# Designing a minibinder against Cys-tRNA(Pro)/Cys-tRNA(Cys) deacylase

The target was Cys-tRNA(Pro)/Cys-tRNA(Cys) deacylase from the Terrabacteria group.

Target sequence: MGKKENKTNALRLLEQAGIGYDLHEFNVDEKILDHQINNNRENVYKTLVTQTNTKEYVVFVVQVDQTLDLKKAAKAVGAKKIEMVAQKNLLGLTGYVHGGCSPVGMKKSFPTFIGQSCLKYDRILCSAGRVGLLMKVDRESLINYVRAKVVDVEMRQ

Starting minibinder: MSEEEEKRRNELMKEVDELIEELLEIIKNSPGGDSDDYYIMINHMLYSIKDNADYDDIEELEKEISFLRKLLKKLKSE

Predicted complex (target, then binder):
């Protein structure tokens, strides 16, 4: 909880690892844009925390407007079943609040998977660890840092 | 959870779904649509809420509804 109000644990760790990022902060109560982002690309990702039938936690990073296919997710992990973790448990488990959950810098290291849709984009947007704060990072750098496996787990509605 | 709480929760979930669908439709029909940077941020929030709604309790759903209603008023007034 330092004086650097814009620095989250995710951003601090990326900087320590020498991984660059572009930061995009918006006030959802006002239409304020602090600078350009790539609005011609659908490269926005969300972080979903899940739990297996044997109580292991697993993180999935998937394209924002797709859903996590729970059957494919269970298969990718090698579990019988997988469920979303309830929102109320996220802060204690990850150190992030709902809507601000970054795949980088959680309190504990969890196996992480990323949807194969990410292969279309050199850089992707995901939460930087606070609501209304997105970071744009190199796809390969993110995958390597969080040790993500690329998998087919995304489903259009 | 009691039968009354379960019914209340289902009512709140339905309202969350309806508010999100209305917001997504407004964004889709706006100039620039999903490509506008402001709406990209809103979409991220809306889909995050949608993914967890089935697992949220009554207190969480009430907070989400309050937020969604505020956002809807802002988008309709613009």
């Amino acid at each position: 909880m330092g004086k650097k109000e814009n620095k989250t644990n995710a951003l601090r760790l990326l900087e320590q690892a020498g991984i660059g990022y572009d930061l995009h902060e918006f006030n959802v109560d006002e239409k304020i844009l602090d600078h350009q982002i790539n609005n011609n690309r659908e490269n926005v990702y969300k972080t979903l925390v899940t739990q297996t039938n044997t109580k292991e936690y697993v993180v999935f990073v998937v394209q924002v407007d797709q859903t996590l296919d729970l059957k494919k997710a269970a298969k990718a992990v090698g579990a019988k079943k997988i469920e979303m973790v309830a929102q109320k448990n996220l802060l204690g488990l990850t150190g992030y609040v709902h809507g601000g959950c970054s795949p980088v810098g959680m309190k504990k290291s969890f196996p992480t998977f990323i949807g194969q849709s990410c292969l279309k984009y050199d850089r992707i947007l995901c939460s930087a660890g606070r609501v209304g704060l997105l970071m744009k990072v190199d796809r390969e750098s993110l995958i390597n840092y969080v040790r993500a496996k690329v998998v087919d787990v995304e489903m259009r509605q | 959870m009691s039968e009354e709480e379960e019914k209340r929760r289902n009512e709140l979930m339905k309202e969350v779904d309806e508010l999100i669908e209305e917001l997504l439709e407004i964004i889709k029909n706006s100039p620039g649509g999903d490509s506008d940077d402001y709406y990209i941020m809103i979409n991220h929030m809306l889909y995050s809420i949608k993914d967890n709604a089935d697992y949220d309790d009554i207190e969480e759903l009430e907070k989400e509804i309050s937020f969604l209603r505020k956002l809807l008023k802002k988008l309709k007034s613009e």

All structures and binding effects here are computed estimates that would need testing at the bench.

## Step 1: M41F, K50Q, D57N and E60Y

In the starting binder, the first parent, M41 rested on target F26, G132 and L134, and K50 grazed target Q157. D57 formed a salt bridge with target K88, while E60 lay against target Q87 and K88.

Relative to the parent, these substitutions sharply lowered predicted affinity and were discarded. The variant could not be placed reliably on the target, and no single change could be blamed.

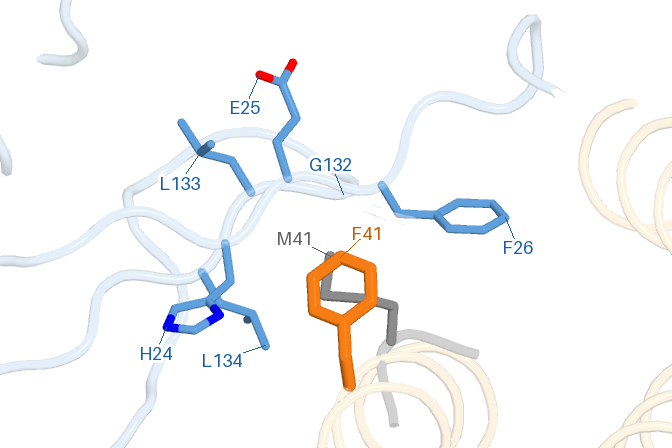
M41F, with the old side chain gray, the new one orange, and target residues including F26, G132 and L134 blue. The close-ups each come from a single predicted structure, whose polar contacts are dashed; the discussion ignores those that don't recur across predictions.

## Step 2: S48N, D51S, D56G and E78D

The binder's S48 backbone hydrogen-bonded to target H98, and loop residue D56 to target Q87. D51 and E78 made salt bridges with target K46 and K31, respectively.

Introducing all four gave much looser predicted binding, with no dependable bound structure. Losing the charge opposite target K46 may have contributed, but that change was not isolated.

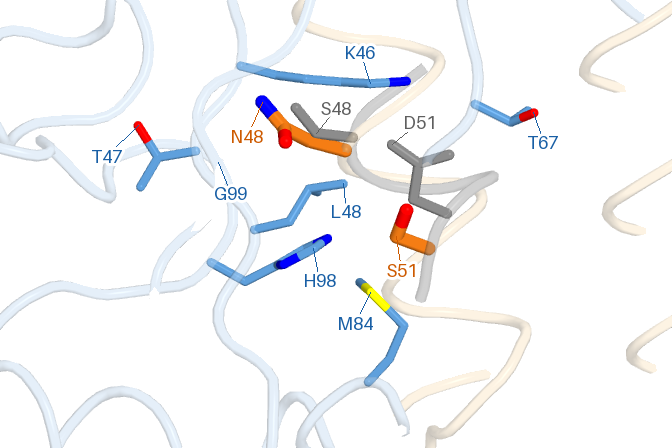
D51S and S48N laid onto the parent's pose, near target K46, L48 and H98.

## Step 3: S35T

S35, in a binder loop, only brushed target N39.

Predicted affinity for S35T was essentially unaltered, so serine stayed. Threonine skimmed target N39 and N40, suggesting that its extra methyl group found little to pack against.

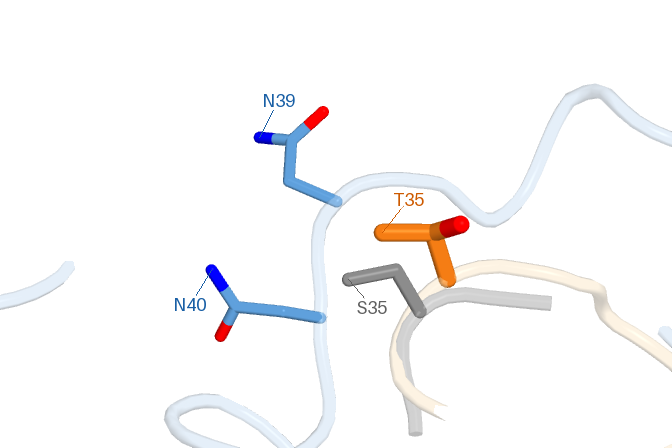
S35T beside target N39 and N40.

## Step 4: D36N

The binder's next loop residue, D36, had no consistent contact with the target.

In the D36N variant, the predicted interaction was greatly strengthened, and it became the parent. N36 lightly touched target I32, H35, Q36 and I37. Binder Y38 traded target K31 for I32 and H35, and Y39 also reached target I32, although the salt bridge from D57 to target K88 was lost.

This target loop carries the acidic D29, E30 and D34. Removing a negative charge from the binder may have eased repulsion and let the loop settle against the tyrosines.

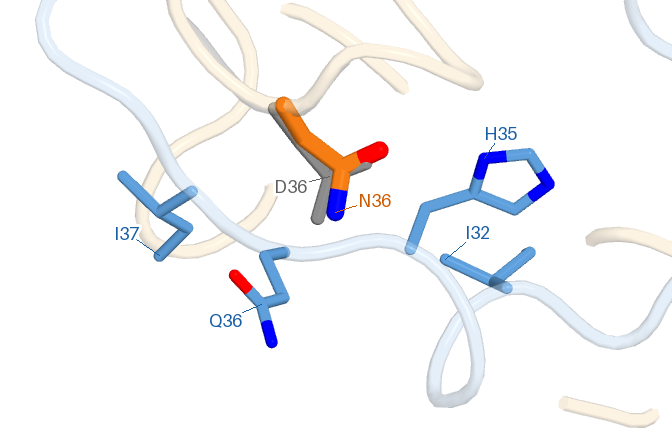
D36N beside target I32, H35, Q36 and I37.

## Step 5: L71A

L71, in the binder's third helix, made no lasting target contact.

Carrying L71A, the binder formed a far weaker modelled interaction than the parent. Alanine made no contact either, but binder Y38 and F67 both lost interactions with target V28. Leucine probably supported the residues that met the target.

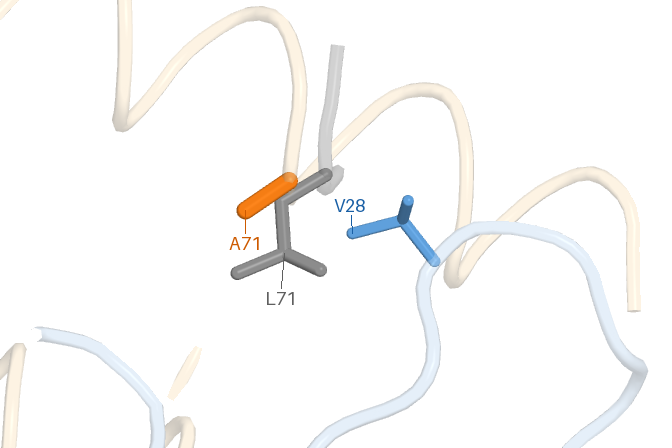
L71A with target V28.

## Step 6: H44Q

H44, in the binder's second helix, nestled against target V44, V64 and L134 and hydrogen-bonded to the backbone of target Y45.

The ring-to-amide substitution H44Q greatly weakened predicted binding. Glutamine kept both valine contacts but lost L134 and the hydrogen bond, and binder S48 lost its bond to target H98. Histidine's compact ring seemed suited to packing and bonding at once.

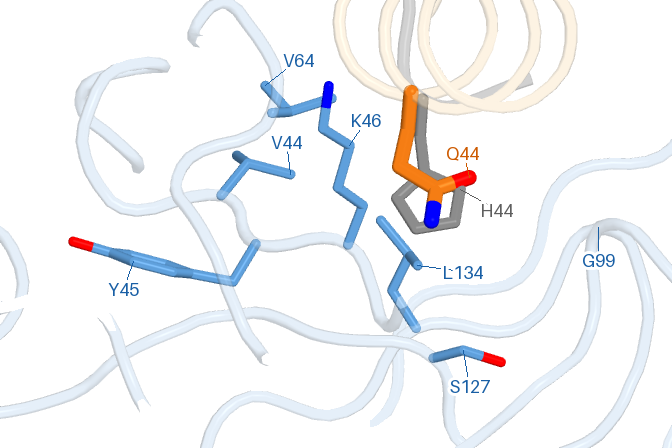
H44Q among target V44, Y45, V64 and L134.

## Step 7: M45Q

Next along the binder's helix, M45 leaned on target F26.

With the parent as the baseline, M45Q kept predicted affinity about level and was not adopted. Glutamine only grazed target F26, V131 and G132, so the methionine's packing apparently contributed little.

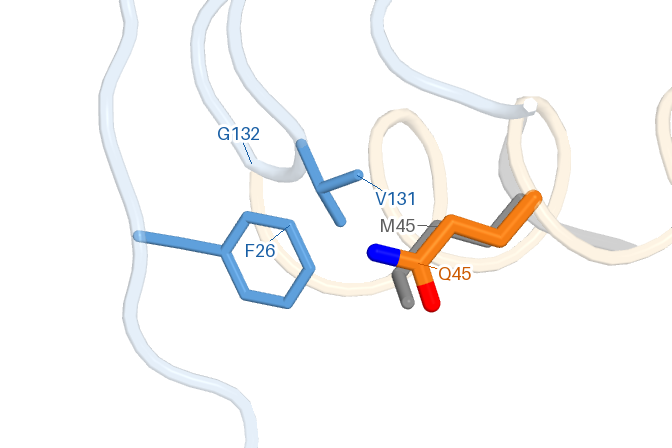
M45Q near target F26, V131 and G132.

## Step 8: M41L

In this parent, M41 lay across target H24, E25, F26 and L134.

Introducing M41L produced much looser computed binding. Leucine touched target F26 and G132, while binder Y38 lost target H35 and binder F67 lost target V28. Although both side chains are hydrophobic, leucine's branched shape may have disturbed the neighbouring target loop.

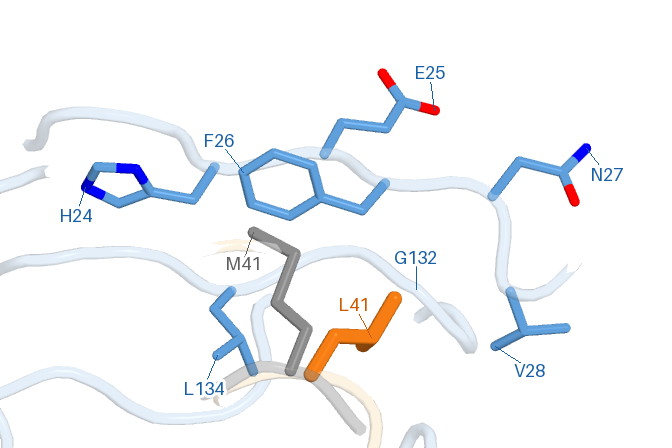
M41L near target H24, F26, G132 and L134.

## Step 9: Y39L, Y47V, D51Q and N52Y

Along the binder's second helix, Y39 touched target I32, and Y47 covered target V64 and D65. D51 paired with target K46, while N52 bonded to the backbone of target V85 and touched H98.

Predicted affinity for this combination was severely compromised. Y52 spread over target M84, V85, Q87, L90 and H98, but L39 lost contact, V47 gave up target D65, and Q51 lacked the salt bridge. Those losses may have outweighed the added packing, or tyrosine may have crowded its site.

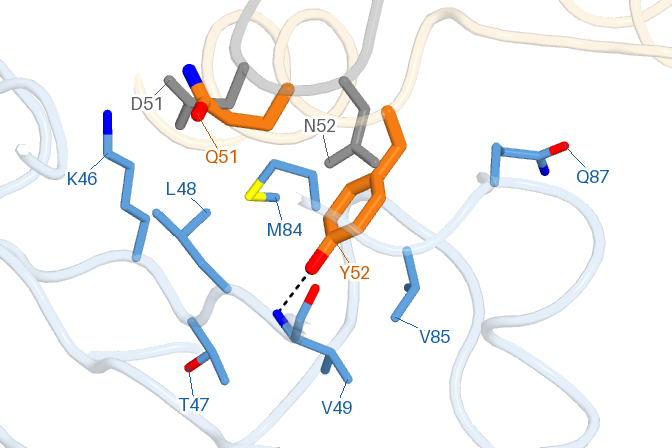
N52Y and D51Q near target K46, L48, M84 and V85.

## Step 10: S35H, I40M, M41I and H44Y

Binder S35 and I40 made only glancing contacts. M41 and H44 shared target L134, with H44 also bonding to the target's Y45 backbone.

In this variant, the modelled interaction was weakened. H35 made a backbone bond with target N38, M40 reached target H24 and L125, and I41 retained methionine's partners. However, Y44 lacked histidine's hydrogen bond, and binder Y38 and F67 lost interactions with target V28. Extra packing apparently could not compensate.

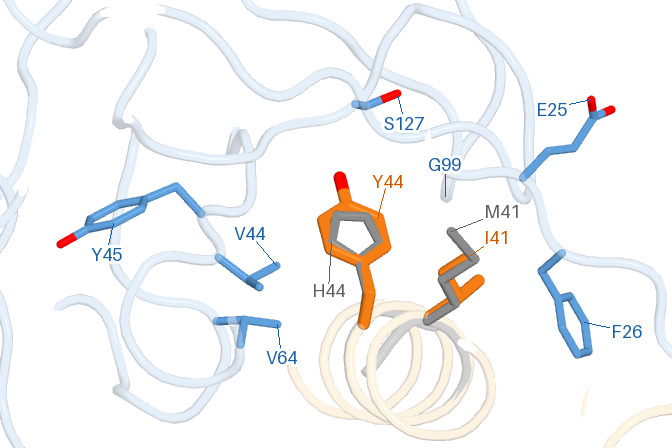
H44Y and M41I near target F26, V44, Y45 and V64.

## Step 11: S48T

Binder S48 hydrogen-bonded through its backbone to target H98.

Carrying S48T, the binder formed a stronger predicted interaction and became the new parent, with D36N retained. Threonine packed against target H98, plausibly filling a small gap with its methyl group. The salt bridge from D57 to target K88 also returned, though it had done so in losing variants too.

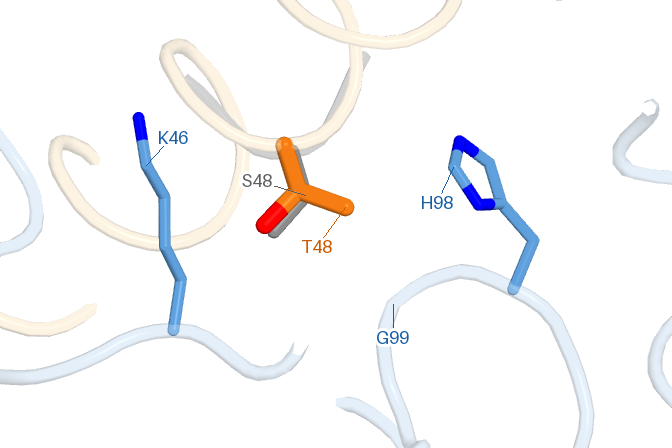
S48T beside target K46, H98 and G99.

## Step 12: Y38W

Early in the binder's second helix, Y38 sat among target F26, V28, I32 and H35 and bonded to the V28 backbone.

The ring-enlarging substitution Y38W sharply weakened predicted binding. Tryptophan touched target F26, K31 and L33, while binder S35, N36 and D37 lost bonds to the target backbone and D37 formed others. In this parent, the larger ring seemed to force a less favorable loop arrangement.

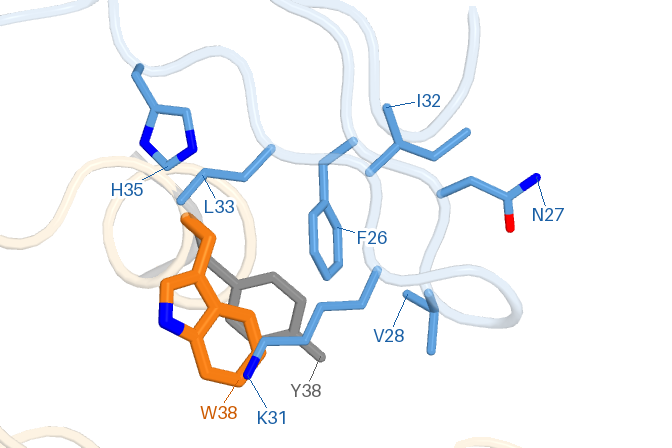
Y38W among target F26, V28, K31 and L33.

## Step 13: N52V

Binder N52 rested on target H98 and hydrogen-bonded to the target's V85 backbone.

Against the parent, N52V lowered predicted affinity steeply, leaving no trustworthy model of the complex. Valine's side chain cannot form hydrogen bonds, which may have mattered in this background.

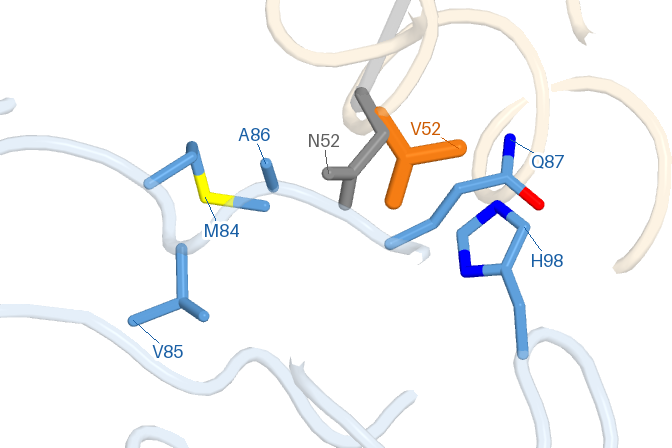
N52V laid onto the parent's pose, near target M84, V85 and H98.

## Step 14: D37Y, Y38R, E64Q and K74S

Binder D37 bonded to target Q36 and N38, beside Y38's loop contacts. On the third helix, E64 bonded to target Q87, and K74 met target V28 and E30.

Introducing these substitutions gave looser predicted binding. Y37 moved onto target H24, L125 and L134, and Q64 kept the bond to target Q87, but R38 retained only target F26 and S74 lost contact. A poorer hold on the target loop was a plausible cause.

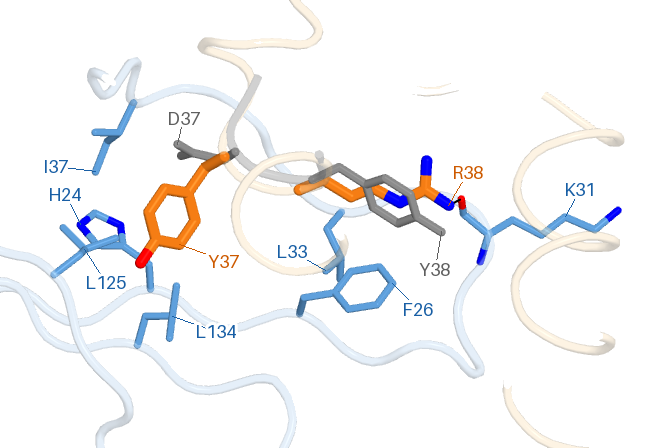
D37Y and Y38R near target H24, F26, L125 and L134.

## Step 15: M41G

Binder M41 now contacted target H24, F26, G132, L133 and L134.

Predicted affinity for M41G was roughly unaltered, and the parent stayed. Glycine barely reached target F26, but binder D37 gained target H35 and M45 gained target V28, perhaps compensating. Given the earlier leucine result, an ill-fitting side chain here seemed costlier than none.

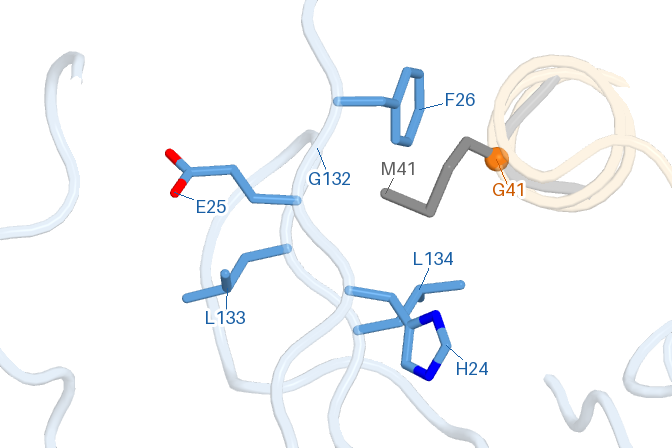
M41G near target H24, F26 and L134.

## Step 16: Y38W, M41G, N52V and E64N

In the parent, Y38 and M41 shared target F26, N52 bonded to the target's V85 backbone, and E64 bonded to target Q87.

In the combined variant, the predicted interaction was strengthened, and all four substitutions were carried forward. W38 bonded to the backbones of target N27 and E30 and lay against E30 and K31, while G41 grazed target F26. V52 packed against target M84 and H98, and N64 kept the bond to target Q87.

Alone, Y38W and N52V had each been very costly and M41G neutral. Glycine may have made room for tryptophan and the target loop to settle differently. The contacts did not explain why valine was now tolerated, and E64N was never tried alone, so the credit belonged to the set.

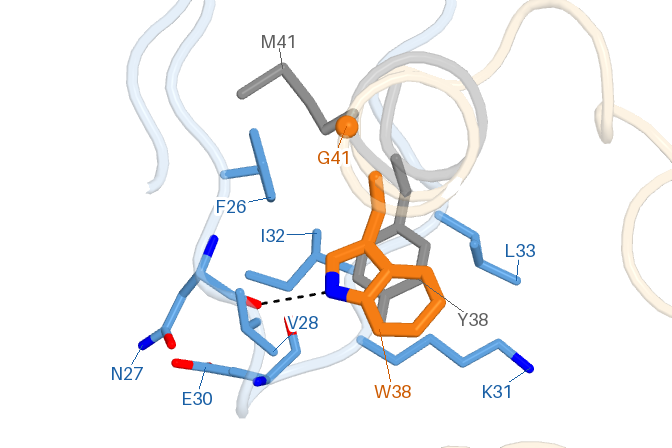
Y38W and M41G near target F26, N27, E30 and K31.

## Step 17: D37N, I40L, E60H and L75P

Binder D37 engaged target H24, H35 and I37, and I40 touched target V44. On the third helix, E60 met target Q87 and K88, and L75 met target K31.

Carrying these substitutions, the binder formed a far weaker predicted interaction than the parent, and its pose shifted. N37 still bonded to target H24, and L40 and H60 kept their partners, but P75 lost contact and binder N36 let go of target L33. Proline may have distorted the helix, though its effect was not isolated.

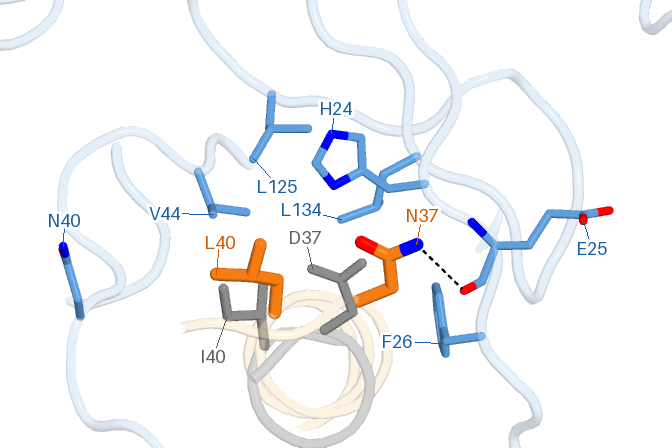
D37N and I40L near target H24, E25 and V44.

## The final design

The best design came from step 16 and carried D36N, Y38W, M41G, S48T, N52V and E64N. Its predicted binding was far stronger than the starting design's, and its interface was modelled with confidence.

Final sequence: MSEEEEKRRNELMKEVDELIEELLEIIKNSPGGDSNDWYIGINHMLYTIKDVADYDDIEELEKNISFLRKLLKKLKSE

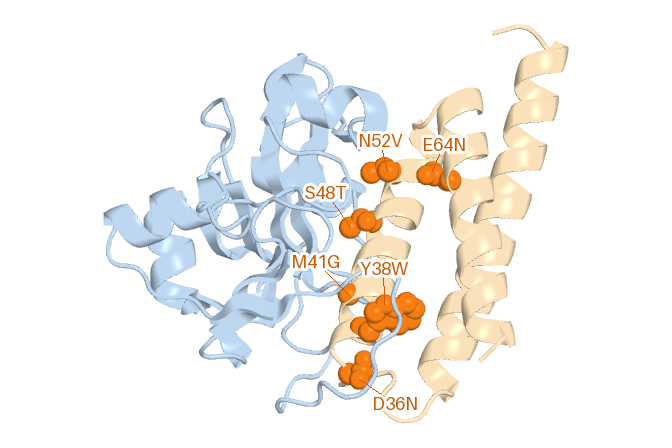
The final complex, with the target pale blue, the binder pale orange, and side chains that differ from the start as orange spheres.

## What this target wants from a binder

The predictions favored an interface built on the binder's second helix. Histidine at 44 combined packing on target V64 and L134 with a bond to the Y45 backbone, and threonine at 48 suited the site beside target H98. The best design also kept an acid at 51 opposite target K46, and tyrosines at 47 and 55 against target V64 and M84, though none was tested alone.

Near the target's acidic loop, the predictions favored neutral asparagine at binder position 36, an aromatic ring at 38, and a supporting leucine at 71. Tryptophan at 38 and valine at 52 were favored only together with G41 and N64; introduced singly, they lost to tyrosine and asparagine. Polar binder residues at 56, 57, 60 and 64 covered target Q87 and K88.

The predictions argued against glutamine at 44, leucine at 41, alanine at 71 and, less certainly, proline in the third helix. Combinations that added bulk while giving up hydrogen bonds or loop contacts were also predicted to bind more weakly.